The target is the bacterial ribosomal RNA large subunit methyltransferase H.

Target sequence: MKIKFLVLGKTAFPDVKVGEDRYSTRLQHYCSFERVEIPDVKNPKALSQDQLKKKEGELILAKVIPTDFLILMDENGLHQSSVEFAQWLDKKQMSVNGNLLFVIGGAYGFSESVYERANAKLSLSKMTFSHQMVRMIFLEQLYRAYSILKGEPYHHS

Starting binder sequence: DLAHLNDSEFTRETNLRLAEGFLRRFARAVASGDPRAEAIYREASGNIEFLKKHALEVNESYRGRFDEVERRGRELRRQL

Folding the sequences together gives this model.
Amino acid sequence: MKIKFLVLGKTAFPDVKVGEDRYSTRLQHYCSFERVEIPDVKNPKALSQDQLKKKEGELILAKVIPTDFLILMDENGLHQSSVEFAQWLDKKQMSVNGNLLFVIGGAYGFSESVYERANAKLSLSKMTFSHQMVRMIFLEQLYRAYSILKGEPYHHS
Amino acid sequence: DLAHLNDSEFTRETNLRLAEGFLRRFARAVASGDPRAEAIYREASGNIEFLKKHALEVNESYRGRFDEVERRGRELRRQL
């Protein structure tokens, strides 16, 4: 099983990118992990919100194969503590035969077709976050989940 | 500089830097008389609170620094 993390476009904020890189490196020690960067939709300002979501959805779904377990990071998804997420992850790794694909949407969220294909929805918070900040926070939460499952200390002081 | 931190320290430091970024965005809105300053405060305050909780679940050592960011935000808001 591979764990994939799908994002739309490059990470624009240096502090977020530094965090993404650190936690992605740490994750390589726990699982087969891959960050997939989908190129941005061209000329997004010429599009309505719905048109942009639809085009982004087509790009997301083009990266999904039938055996993939697609997980949306969505504010209306299941909210879990770090321990609950670790237990959820452990269960999915044992029960899913394909890859786990976590995806962060663009600024306006996901298209209807992406929601229709999705196997699960998870939430980091009930609050709306920038899609950029969520990239680092999710990767930290995934790293934290593995630290919990392995019984390893995450901090030393 | 960040490369020398252990993972717990790294998480707390990066979350603090993001929280400070939200405070700076609000401070700029106040200074420029941006009519959206109250909305910017509400967004910043919510994100700062989340970043504080997220970081302190790992270790309590940064609590005072996050509390100072929140206090400075409230002080700036009074200028609206």

All structures and binding outcomes described here are computational predictions, and none comes from an assay.

Step 1 makes the replacement Thr11Tyr in the binder's first helix, and it is predicted to be deleterious relative to the starting design, which serves as the reference. Threonine hydrogen-bonds to target Tyr23 and Tyr154 and rests against Glu140. With tyrosine, the binder cannot be placed reliably, perhaps because the hydroxyl now sits too far out to make the same bonds. The replacement is discarded.

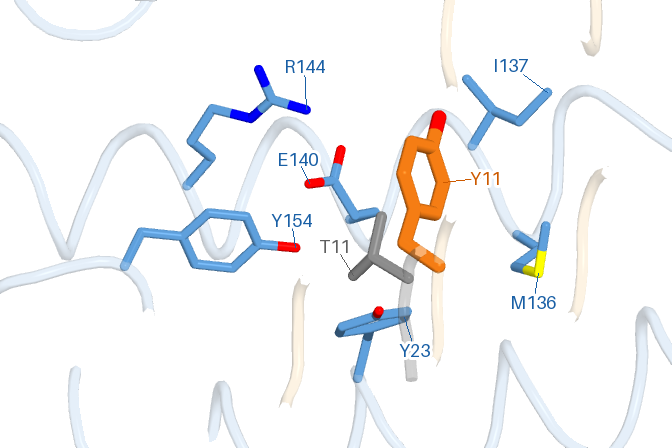
Binder Thr11Tyr near target Tyr23, Glu140 and Tyr154, with the old side chain in gray, the new one in orange and target residues in blue. In every panel, a dashed line is a polar contact in that particular model; only those that persist from model to model count as bonds in the text.

Step 2, Phe50Leu in the binder's second helix, is predicted to be strongly damaging. The phenylalanine ring lies against target Ser125, Phe129 and Ile137, whereas the variant has no well-defined binding mode. In this reference, the smaller leucine may cover too little of that largely nonpolar patch. Phe50 stays.

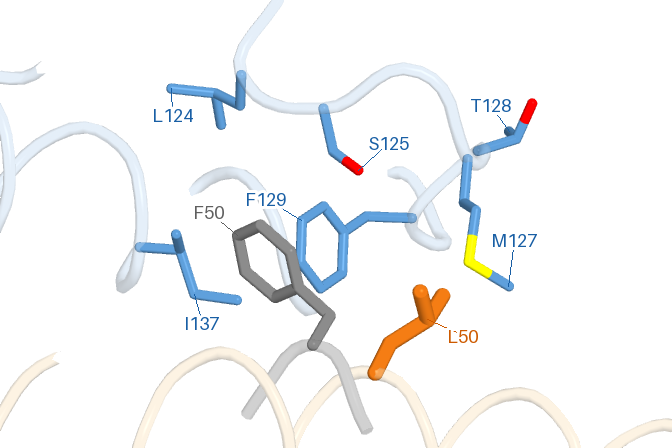
Binder Phe50Leu beside target Ser125, Phe129 and Ile137.

In step 3, the binder loop replacement Asn59Gln is predicted to be deleterious and is dropped. Asparagine only grazes target His155 and Ser157, and glutamine makes no lasting contact. Elsewhere, binder Asp7, Thr14 and Leu18 gain contacts with target Tyr23, Asp15 and Val16, respectively. However, binder Leu18 leaves target Met133, Asn47 leaves target Phe129, and His54 loses its hydrogen bond to target Gln141. These losses may outweigh the gains.

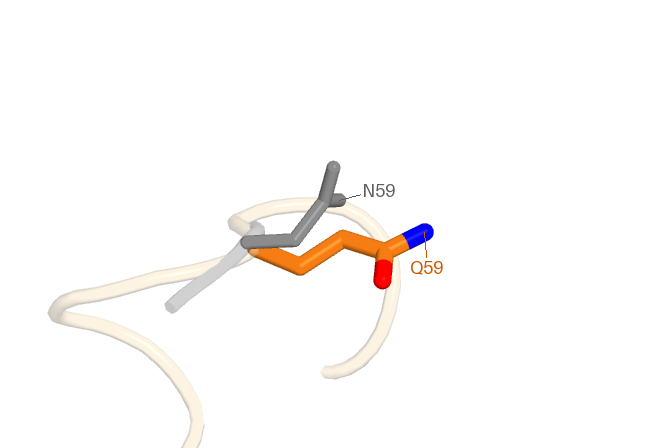
Binder Asn59Gln, with the earlier binder superimposed on the variant's pose.

Step 4 introduces Glu9Leu into the first helix, a replacement predicted to be severely deleterious. Binder Glu9 has no persistent partner on the target, so direct contacts do not explain why the variant's placement becomes uncertain. The reference is unchanged.

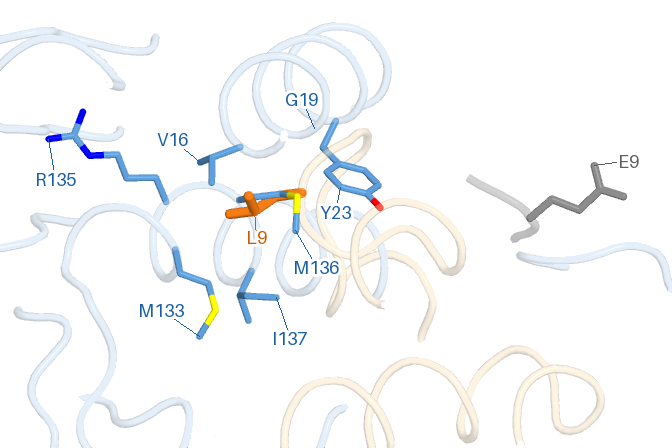
Binder Glu9Leu superimposed on the reference pose, with target residues including Tyr23, Met133 and Met136.

Leu51Val, in step 5, is predicted to be damaging and is set aside. From the second helix, leucine touches target Met133, while the valine variant finds no dependable position. Valine is shorter and, being branched at its beta carbon, less suited to a helix. Either property could be responsible.

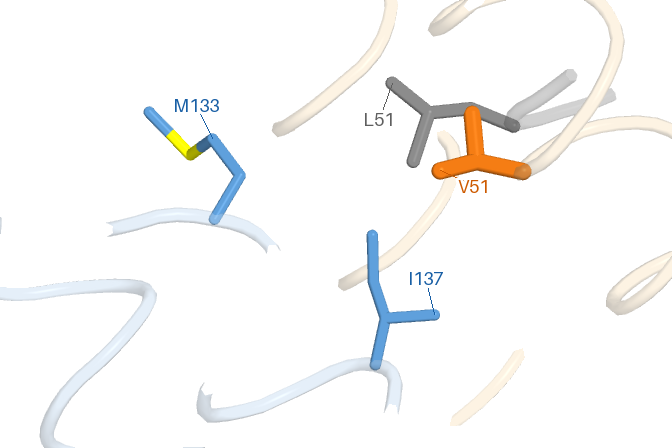
Binder Leu51Val next to target Met133 and Ile137.

Step 6 tests Leu2Tyr in the binder's N-terminal loop, and the predicted effect is strongly deleterious. Leucine merely brushes target Val18 and Arg22, yet the tyrosine variant has no clear docking arrangement. Such light contacts offer little explanation, and Leu2 is retained.

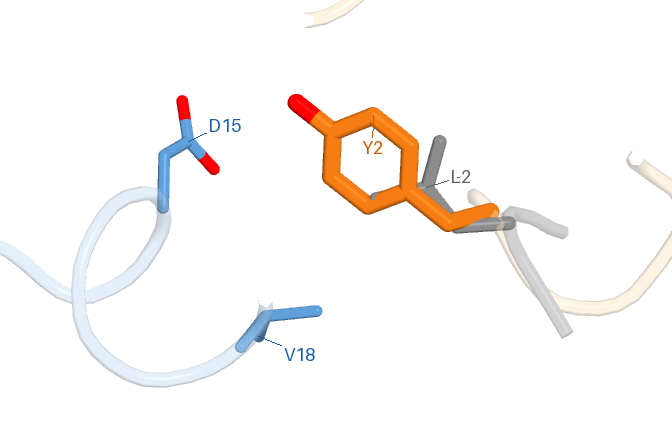
Binder Leu2Tyr near target Asp15 and Val18.

In step 7, Gly46Asp in the second helix is predicted to be highly damaging. Glycine lies just within reach of target Met127. Aspartate adds bulk and a charge near this nonpolar side chain, which may be why the modelled complex becomes unreliable. The reference keeps glycine.

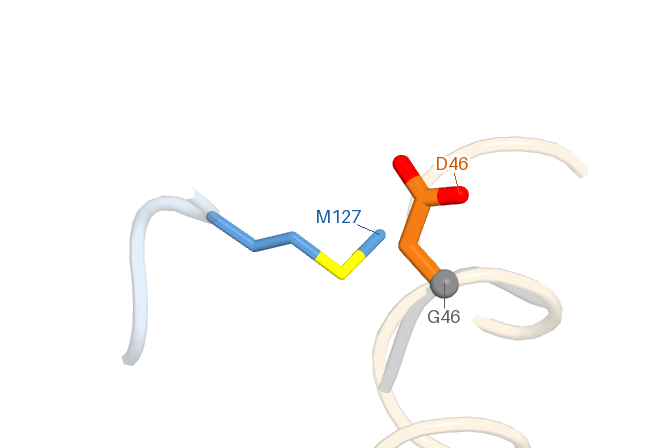
Binder Gly46Asp beside target Met127, with the variant superimposed on the reference pose.

Step 8 makes Phe10Val, which is predicted to be strongly deleterious and is not kept. Phenylalanine extends from the binder's first helix across target Val18, Gly19, Arg22 and Tyr23. Because Gly19 has no side chain, it plausibly leaves a hollow in the target helix that a ring can cover. Valine is probably too short to do so, and the variant lacks a settled pose.

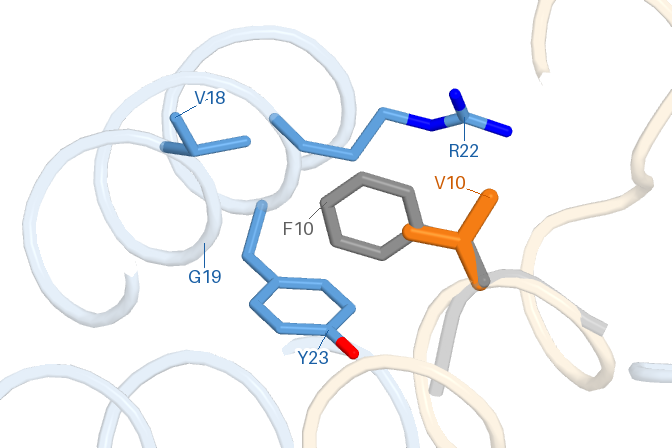
Binder Phe10Val superimposed on the reference pose, facing target Val18, Gly19, Arg22 and Tyr23.

Step 9 combines Ala3Lys with Asn47Glu, and the pair is predicted to be severely damaging. Binder Ala3, in the N-terminal loop, skims target Arg22, while Asn47, in the second helix, leans on target Phe129. The variant cannot be docked with confidence. A positive charge near arginine and a carboxylate against a nonpolar ring could each be unfavorable, but their effects cannot be separated. Neither is kept.

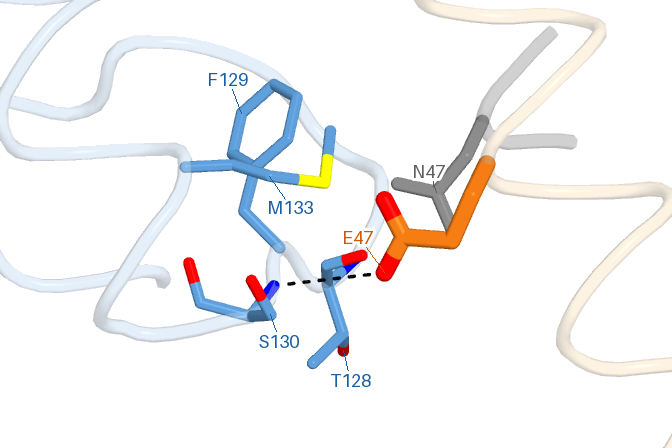
Binder Asn47Glu near target Phe129, Ser130 and Met133.

The loop replacement Leu5Lys, in step 10, is predicted to be strongly deleterious and is rejected. Binder Leu5 is linked to target Arg22 by a backbone hydrogen bond, which lysine could in principle also form. That contact therefore does not account for the variant's ill-defined placement.

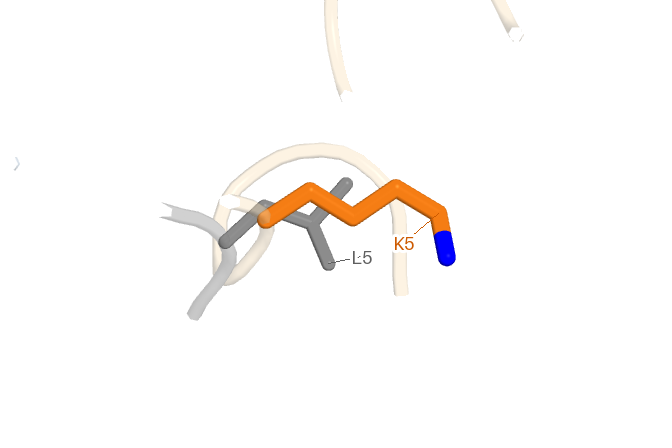
A close view of the binder replacement Leu5Lys.

Step 11 returns to binder position 10 with Phe10Met, predicted to be highly damaging. Methionine is hydrophobic and longer than valine, but it too gives no reliable complex. Together, the two results suggest that the surface around target Gly19 and Tyr23 needs the broad, rigid face of a ring, and that hydrophobicity alone is insufficient. Phe10 remains.

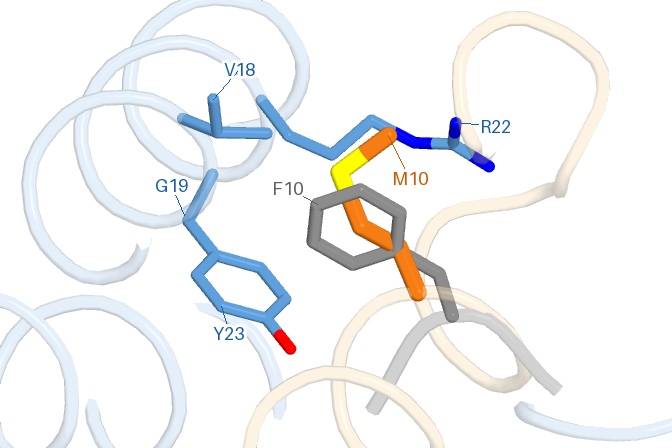
Binder Phe10Met beside target Val18, Gly19, Arg22 and Tyr23, superimposed on the reference pose.

For step 12, His54Lys in the second helix, the prediction is strongly deleterious. Histidine lies against target Glu140, hydrogen-bonds to Glu140 and Gln141, and has a backbone hydrogen bond with Arg144. Although lysine could pair with the glutamate, the variant's position is unresolved. A flexible amine probably cannot replace a compact ring that both donates and accepts hydrogen bonds. His54 is retained.

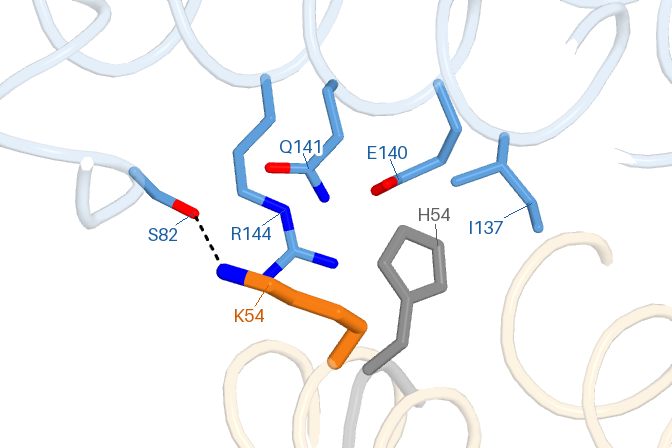
Binder His54Lys among target Glu140, Gln141 and Arg144.

Step 13 tries Phe50Val, which is predicted to be severely damaging and is discarded. As with leucine in step 2, no convincing binding mode emerges. Valine has even less reach, so it presumably cannot span target Ser125, Phe129 and Ile137 as the ring does.

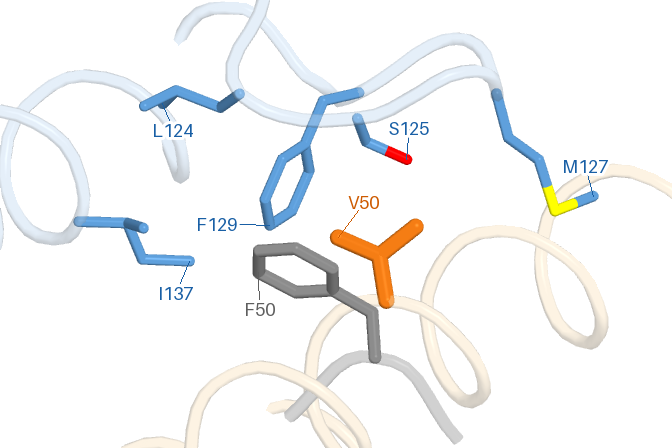
Binder Phe50Val facing target Ser125, Phe129 and Ile137.

In step 14, Glu57Asp in the second helix is predicted to be strongly deleterious. Glutamate forms a salt bridge with target Arg144. Aspartate preserves the charge but is one methylene shorter, and the variant has no secure placement. Reach may matter in this pose, as may the lower helix propensity of aspartate. The reference keeps Glu57.

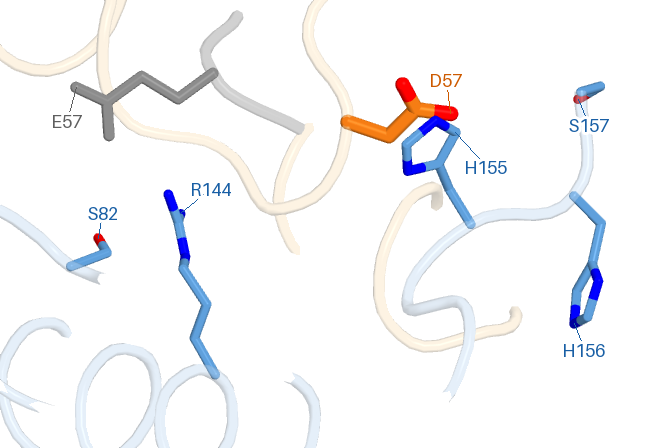
Binder Glu57Asp superimposed on the reference pose, near target Ser82, Arg144 and His155.

Step 15 pairs Phe10Asp with His54Asn, a combination predicted to be highly damaging. One replacement puts a small charged group where a ring covered target Gly19 and Tyr23. The other shortens the hydrogen-bonding partner of target Glu140 and Gln141. Either or both could explain the absence of a trustworthy pose, and both are dropped.

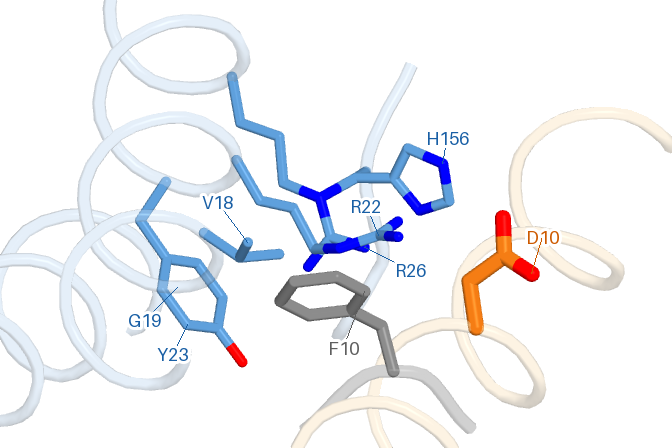
Binder Phe10Asp near target Gly19, Arg22, Tyr23 and Arg26.

Phe22Ser and Val58Glu, made together in step 16, are predicted to be deleterious. In the first helix, Phe22 presses against target Met133, which serine hardly reaches. In the second, Val58 contacts target Tyr154 and His155, with a backbone hydrogen bond to the latter, whereas glutamate only brushes these residues and Arg144. Binder Leu18 also loses target Met133, and binder His54 loses its backbone bond with target Arg144. Thinner packing is a likely cause, although neither replacement can be singled out. The starting design remains the reference.

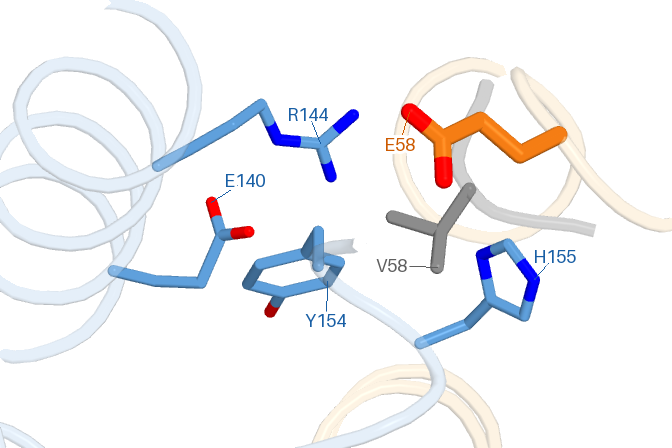
Binder Val58Glu beside target Arg144, Tyr154 and His155.

Step 17 makes Asn47Ile in the second helix, and it is predicted to be strongly beneficial. Asparagine contacts only target Phe129, while isoleucine contacts both Phe129 and Met133. A hydrocarbon side chain probably suits this nonpolar patch because it covers the surface without burying a polar amide. The binder also shifts. Its Leu2 now rests on target Arg22, and the backbone hydrogen bond of its Leu5 moves from target Arg22 to Arg26. Binder Asp7 gains a hydrogen bond to target Tyr30, giving up its salt bridge with Arg22 and its packing against Arg26. The Asn47Ile variant becomes the reference.

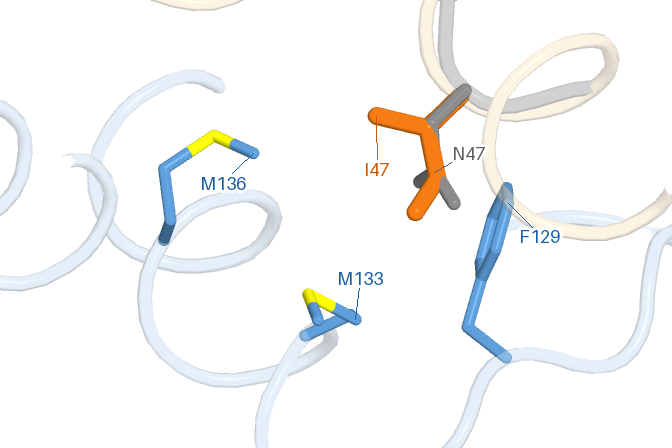
Binder Asn47Ile near target Phe129, Met133 and Met136, with the earlier binder superimposed on the variant's pose.

Step 18 adds Thr11Phe and Phe50Leu to this reference, and together they are predicted to be advantageous. In the shifted pose, binder Thr11 has only glancing contact with target Tyr23, Glu140 and Tyr143. Phenylalanine lies against all three and also Arg144. At binder position 50, the ring's contacts with target Ser125, Ile137 and Gln141 give way to leucine contacts with Phe129 and Ile137. Elsewhere in the binder, Asn15 gains a hydrogen bond to target Glu140, Leu18 reaches target Tyr23, and Val58 meets target Arg144. Binder Leu51 loses target Met136, and Glu57 loses both its packing and its salt bridge with target Arg144.

Phe50Leu alone is predicted to be strongly damaging in step 2, as Thr11Tyr is to a lesser degree in step 1, so context appears to matter. Phe11 may fill space that threonine leaves open in this pose, and Ile47 may make a smaller residue at position 50 acceptable. Neither replacement is tested alone on this reference, so neither can take the credit. Both are carried forward with Asn47Ile.

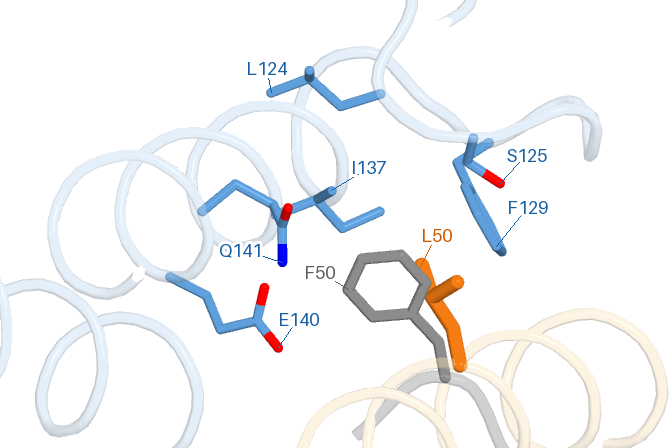
Binder Phe50Leu among target Ser125, Phe129, Ile137 and Gln141.

In step 19, Leu18Phe in the first helix is predicted to be strongly deleterious. Leucine sits against target Gly19, Tyr23 and Met136. Phenylalanine instead contacts target Val16, Met133 and Met136, and the binder adopts a different pose. The ring may be too large for the space that leucine occupies, displacing the binder even though it finds nonpolar partners. The replacement is rejected.

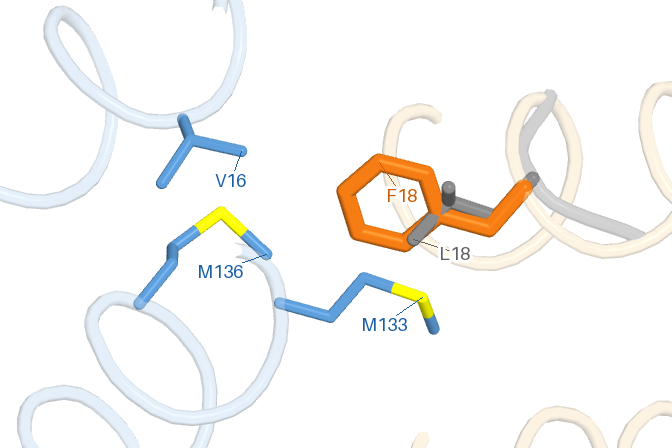
Binder Leu18Phe near target Val16, Met133 and Met136, with the earlier binder superimposed on the variant's pose.

The best design overall is that of step 18, carrying Thr11Phe, Asn47Ile and Phe50Leu. Together these replacements are predicted to be highly advantageous relative to the start, and the interface is modelled with confidence.

Final binder sequence: DLAHLNDSEFFRETNLRLAEGFLRRFARAVASGDPRAEAIYREASGIIELLKKHALEVNESYRGRFDEVERRGRELRRQL

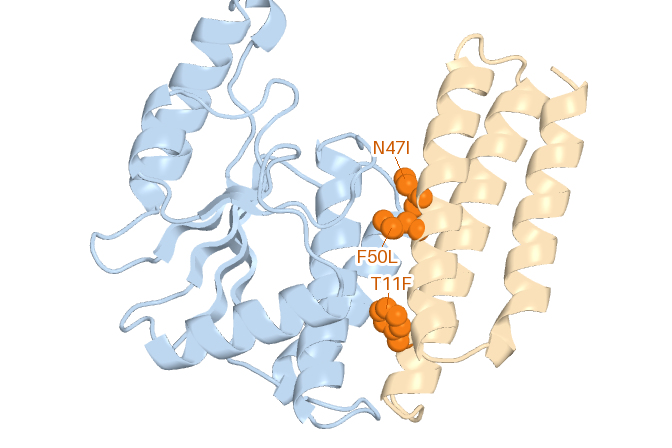
The whole final complex, with the target in pale blue, the binder in pale orange, and the side chains from Thr11Phe, Asn47Ile and Phe50Leu as orange spheres.

For this target, the predictions favor two binder helices presenting a closely fitted nonpolar face. On the first, Phe10 and Phe11 supply rings against target Tyr23 and Tyr143, Leu18 fits beside target Gly19 and Met136, and Phe22 covers target Val16, Met133 and Met136. On the second, an aliphatic residue at position 47, facing target Phe129 and Met133, has the clearest support from a single replacement. Binder position 50 needs a sizeable hydrophobic group against target Ile137, with leucine favored only in the company of Ile47 and Phe11. Binder Leu51 and Val58 extend the packing.

Polar groups border this face in the model. Binder Asp7 forms salt bridges with target Arg26 and Lys150 and hydrogen bonds with Tyr30 and Tyr143. Binder Asn15 hydrogen-bonds to target Tyr23 and Glu140, and binder His54 to target Glu140 and Gln141.

On the backgrounds tested, the predictions disfavor removing the ring at binder position 10, enlarging Leu18 to phenylalanine, placing valine at 50 or 51, exchanging His54 for lysine, and introducing aspartate at 46 or 57. They also advise caution at binder positions 2, 5, 9 and 59, where replacements are predicted to be damaging despite little side-chain contact in the starting design.